Designing a minibinder against a YceI family protein

How can a small helical protein grip a site where greasy side chains lie among charges and loop backbone? Nonpolar surface gains from being covered, while polar groups need new partners if they give up water. That is the problem posed by this YceI family protein from Pseudonocardiales.

Target sequence: MTRFTITPGRSELTAVANSSVHPIHGEGKPLSGWVEAVVNDGAVDVSRPASAHLELEVTSLRADNPLVNREIQRRLDPRRYPTVRADIDELSELGNGRYGVRGKLSLHGITQEVSGEAAIAVGPDGVMKVDGELTLDIREYGLEPPKVLGLRVYPEVDVRLKVVATPD

Starting minibinder, 88 residues: SEEEKAKIRELIEDNKILREWVKTVKNFKAPHAHTLNAVDAIKEELPDEEIEAFLERFKKEALENPTKEILIKGLEKAIEMLKEKLAQ

The target offers helical Pro66, Leu67 and Arg70, along with loops bearing Val21, His22, Asn65 and the stretch from Val148 to Leu151. The binder faces them with helices 1 and 2. Each design mutates the current lead, meaning the best sequence so far, beginning with the starting one. All structures here are computed, so read every effect on binding as a prediction rather than a measurement.

1. Problem: What does I17E do in helix 1? Solution: Predicted binding is far weaker. The binder's Ile17 rests against the target's Pro66, Leu67 and Arg70, whereas the glutamate design cannot be placed reliably. Despite the nearby arginine, this spot probably needs nonpolar cover more than an opposite charge.

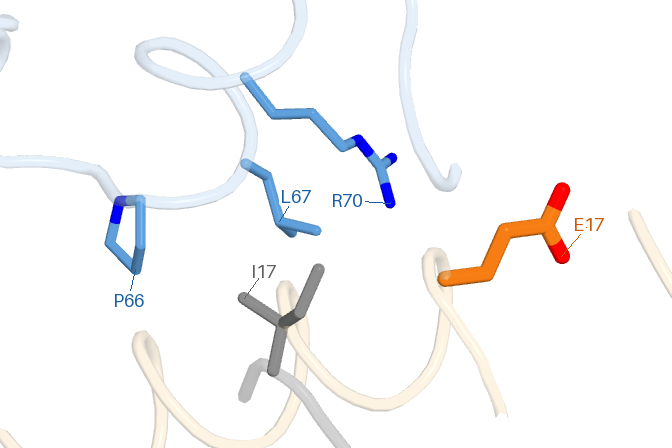
I17E laid onto the earlier pose near target Pro66, Leu67 and Arg70, with the old side chain gray, the new one orange and target residues blue. These views use one predicted model apiece and draw its polar contacts as dashes; some don't hold up in repeat predictions, and the text doesn't count them.

2. Problem: How do E10K and L18F fare together in helix 1? Solution: The design ranks far worse, and its position on the target is uncertain. In the current lead, Glu10 forms a salt bridge with target Arg74 near the like-charged Glu71, and Leu18 touches target Leu67. Reversing the charge or adding a bulky ring could each be responsible.

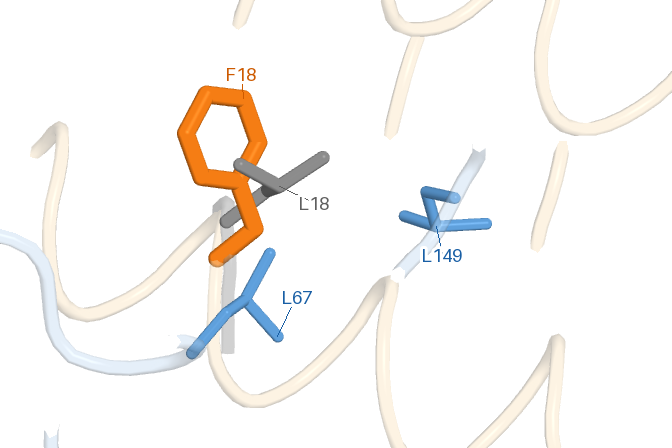
L18F laid onto the earlier pose, beside target Leu67 and Leu149.

3. Problem: Does lengthening an acid in helix 1, with D14E, matter? Solution: The modelled interaction gets weaker. Asp14 lies against target Leu67 and Leu149 while pairing with Arg70, but glutamate yields no dependable binding arrangement. The charge is unchanged, so the extra methylene probably spoils the fit.

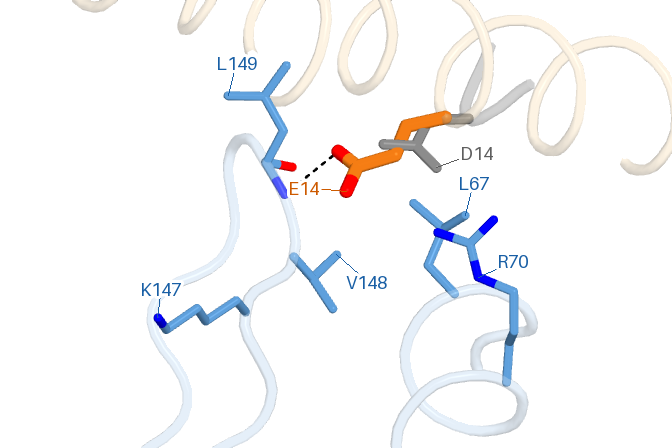
D14E among target Leu67, Arg70, Val148 and Leu149.

4. Problem: What follows from N37L and A41M in helix 2? Solution: The pair scores far above the current lead and replaces it. Asn37 touches target Val21 and hydrogen bonds to the backbone of Leu149 and Gly150; Leu37 instead nestles against Val21, Gly150 and Leu151. Met41 keeps alanine's contact with target Leu149 and also reaches Gly150. Nearby, binder Ala33 meets target Val21, while binder His34 leaves Val21, touches Leu67 and bonds to the Val148 backbone. Fuller coverage of the greasy loop may explain the gain, but neither mutation can be credited alone.

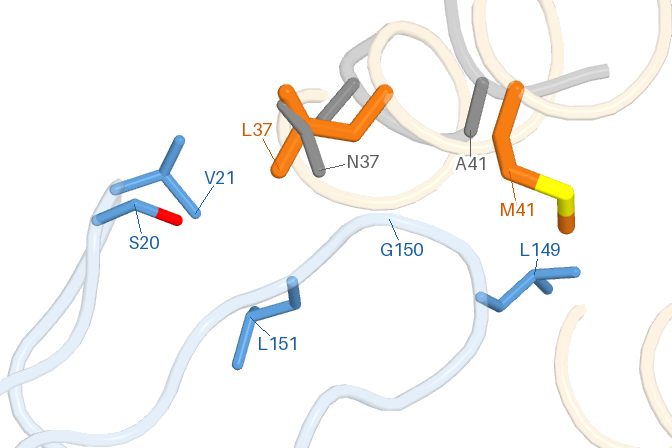
N37L and A41M with target Val21, Leu149, Gly150 and Leu151.

5. Problem: What is the effect of N15L in helix 1? Solution: It is expected to enhance affinity and is carried forward. Asn15 has no lasting contact with the target, whereas leucine reaches Leu149, probably shielding more of it from water. That target residue's backbone also changes hydrogen bond partners, from binder His34 to the backbone of binder Ala38.

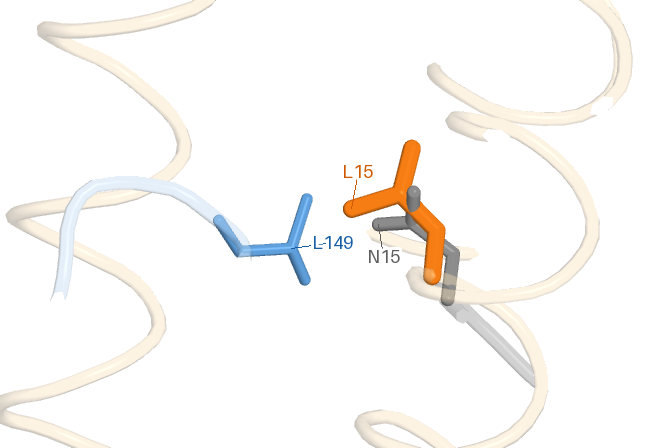
N15L beside target Leu149.

6. Problem: What happens when L37A shortens the leucine introduced in helix 2? Solution: Predicted binding is stronger, and the alanine is kept. Where Leu37 presses against target Val21, Gly150 and Leu151, Ala37 only grazes Val21, Leu149 and Gly150. Binder Ala33 loses Val21, but His34 regains its hydrogen bond to the target's Leu149 backbone. A smaller side chain may let the loop settle more comfortably.

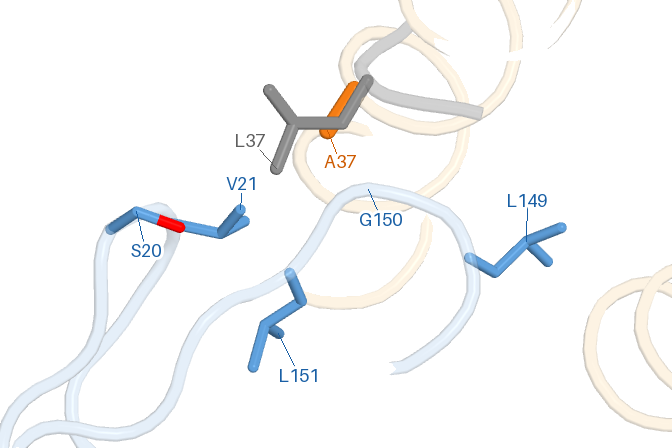
L37A near target Val21, Leu149, Gly150 and Leu151.

7. Problem: How does helix 2 respond to A38V? Solution: This design scores far below the current lead. Both alanine and valine contact target Leu149, but binder Leu15 and Leu18 now lose that residue as Leu11 picks it up. His34 also loses its bond to the target's Val148 backbone. The branched side chain seems to push Leu149 out of its seat between the helices.

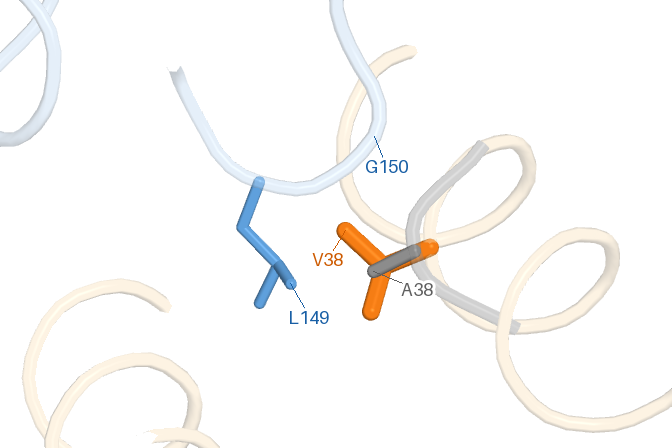
A38V next to target Leu149 and Gly150.

8. Problem: Where does A30L, in helix 2, leave the design? Solution: It ranks about the same, so Ala30 stays. Either side chain touches target His22, and the larger one finds no additional partner, which suggests a tolerant position.

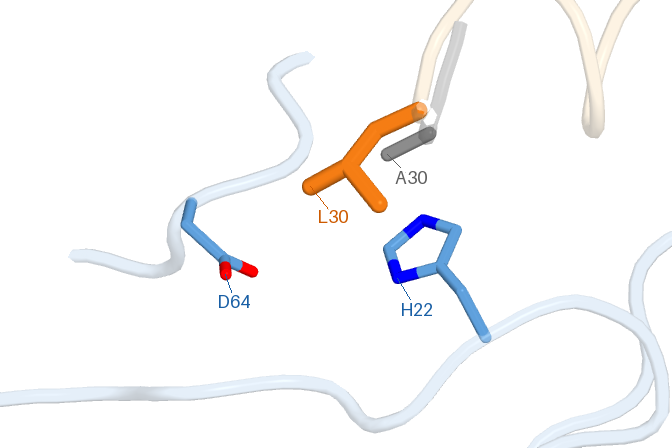
A30L with target His22 and Asp64.

9. Problem: What comes of combining D14N in helix 1 with I72V in helix 4? Solution: Predicted binding is essentially unchanged, and neither is adopted. Asn14 retains target Leu67 and Leu149 and replaces the salt bridge to Arg70 with a hydrogen bond. Binder Glu13 now pairs with Arg70, and binder Glu10 with Arg74, though close to the target's Glu71. These pairings may offset the lost charge. Residue 72 has no steady target contact in either form.

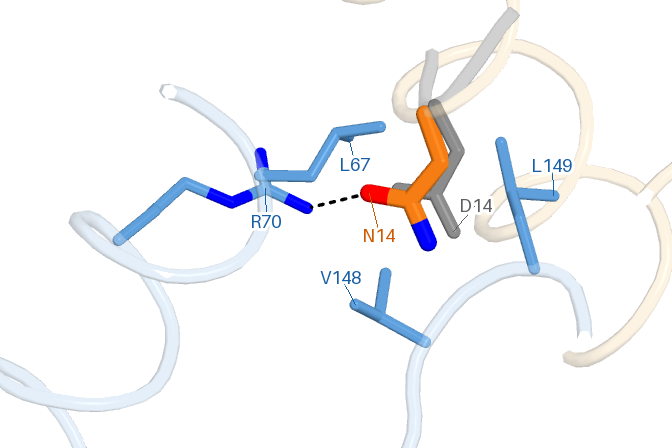
D14N among target Leu67, Arg70, Val148 and Leu149.

10. Problem: How does L15V in helix 1 compare? Solution: It scores level with the current lead, which keeps its leucine. Valine still reaches target Leu149, although binder His34 no longer leans on that residue. A smaller nonpolar side chain appears sufficient here.

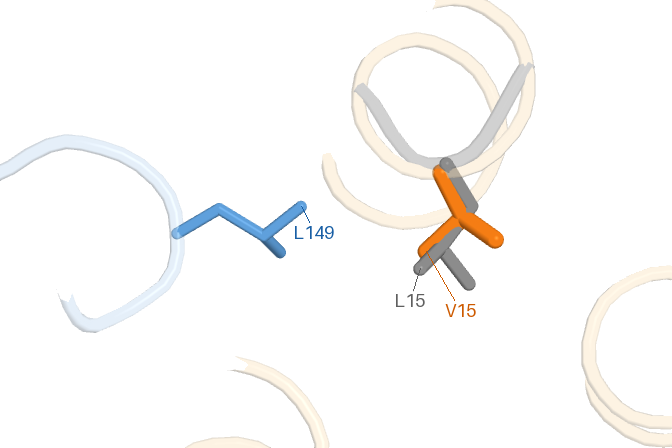
L15V beside target Leu149.

11. Problem: What does removing a methyl group from helix 2, with A37G, bring? Solution: The mutation is expected to reduce affinity. Glycine keeps faint contact with target Leu149 and Gly150 but loses alanine's light touch on Val21. That small difference explains little, and glycine's tendency to loosen helices may matter more.

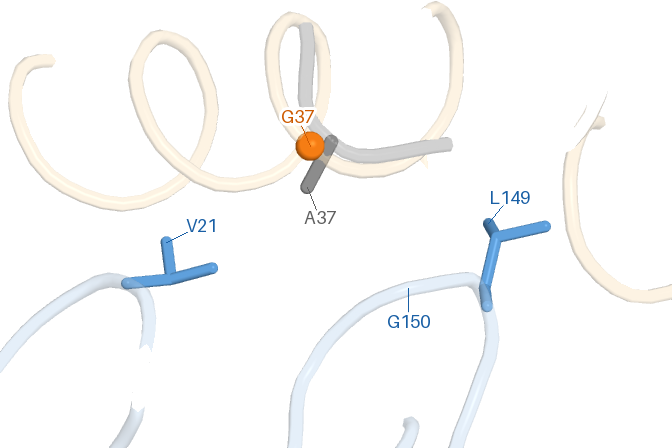
A37G near target Val21, Leu149 and Gly150.

12. Problem: How do D14I and I17W act together in helix 1? Solution: The modelled interaction gets much weaker, and the binder sits differently. Ile14 touches target Leu67 and Arg70 but lacks aspartate's salt bridge and its Leu149 contact. Trp17 meets target Asn65 and Pro66, giving up isoleucine's hold on Leu67 and Arg70. The lost polar pairing, the added bulk or both could be the cause.

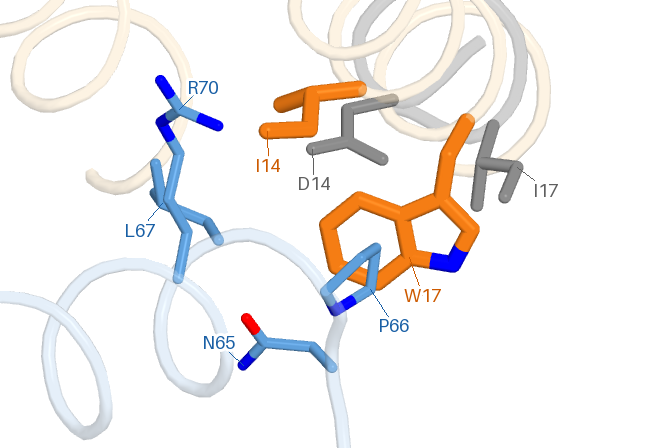
D14I and I17W, with the old binder laid onto the new pose, near target Asn65, Pro66, Leu67 and Arg70.

13. Problem: What results from L15E in helix 1? Solution: The design ranks far worse. Leu15 covers target Leu149, whereas with glutamate no convincing complex emerges. Leucine and valine both serve here and asparagine does less well, so the likely penalty is placing a charge against a nonpolar side chain.

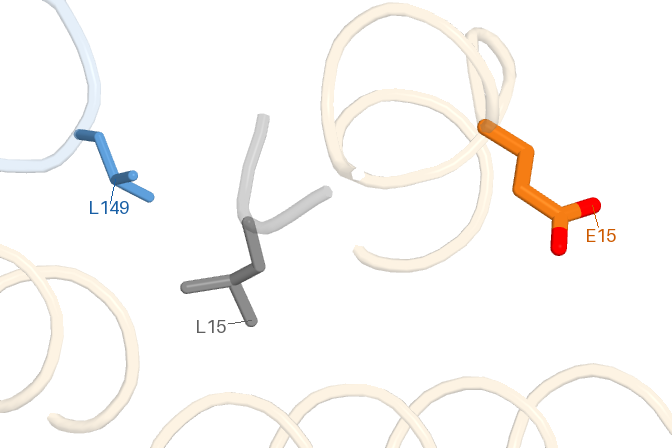
L15E laid onto the earlier pose, beside target Leu149.

14. Problem: What about I17M in helix 1 with H34L in helix 2? Solution: Expected affinity stays about the same, and the current lead stands. Met17 covers target Pro66, Leu67 and Arg70 as isoleucine does. Leu34 keeps target Leu149 and Leu151, but loses Leu67 and histidine's hydrogen bonds to Asn65 and the backbone of Val148 and Leu149. Binder Asp14 also slips off Leu67. The contacts do not explain the tie, and one mutation may mask the other.

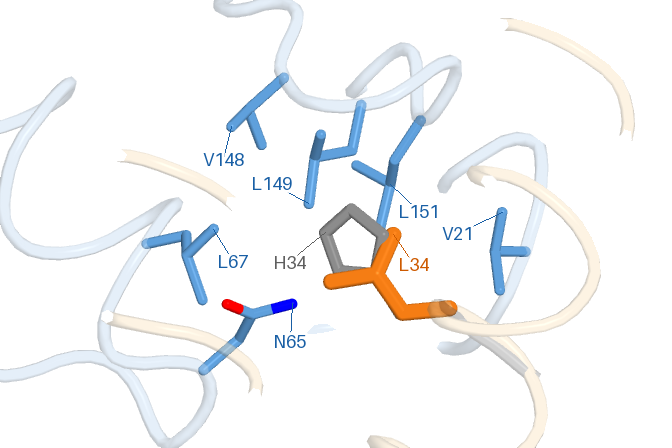
H34L with target Asn65, Leu67, Val148, Leu149 and Leu151.

15. Problem: How does W21G in helix 1 play out? Solution: Predicted binding is weaker, so tryptophan stays. Its ring lies across target Asn65 and Pro66, while glycine merely brushes Pro66. Lost coverage, perhaps with a floppier helix, is the probable cost.

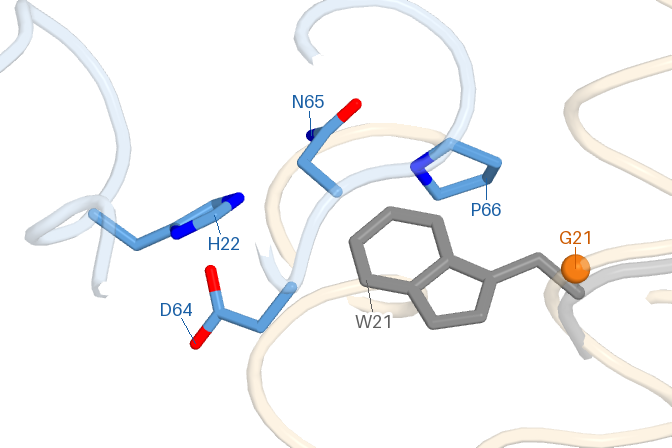
W21G near target His22, Asp64, Asn65 and Pro66.

The best overall is design 6, which carries N15L, N37A and A41M relative to the start. It ranks far better than the starting binder, and its interface is predicted with confidence.

Final sequence: SEEEKAKIRELIEDLKILREWVKTVKNFKAPHAHTLAAVDMIKEELPDEEIEAFLERFKKEALENPTKEILIKGLEKAIEMLKEKLAQ

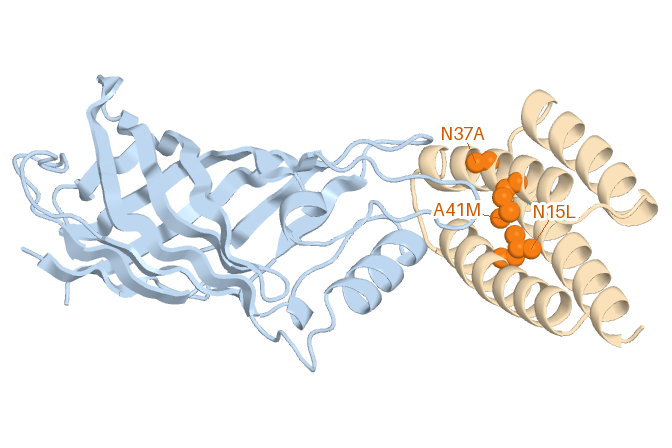
The final complex, with the target pale blue, the binder pale orange and side chains that differ from the start as orange spheres.

The predictions favor a binder that encloses the target's Leu149 between two helices, using Asp14, Leu15, Leu18, His34, Ala38 and Met41. Position 15 does best with a nonpolar side chain, either leucine or valine. Positions 37 and 38 prefer alanine, which seems to leave the target loop room. Met41 extends the coverage to target Gly150, though its contribution is never isolated.

Around the target's Pro66, Leu67 and Arg70, the models favor a short polar residue at binder position 14, isoleucine or possibly methionine at 17, and tryptophan's broad ring at 21. His34 supplies hydrogen bonds that may be replaceable, and position 30 accepts alanine or leucine. The predictions argue against glutamate at 14, 15 or 17, valine at 38, and glycine at 21 or 37, as well as the pairs E10K with L18F and D14I with I17W.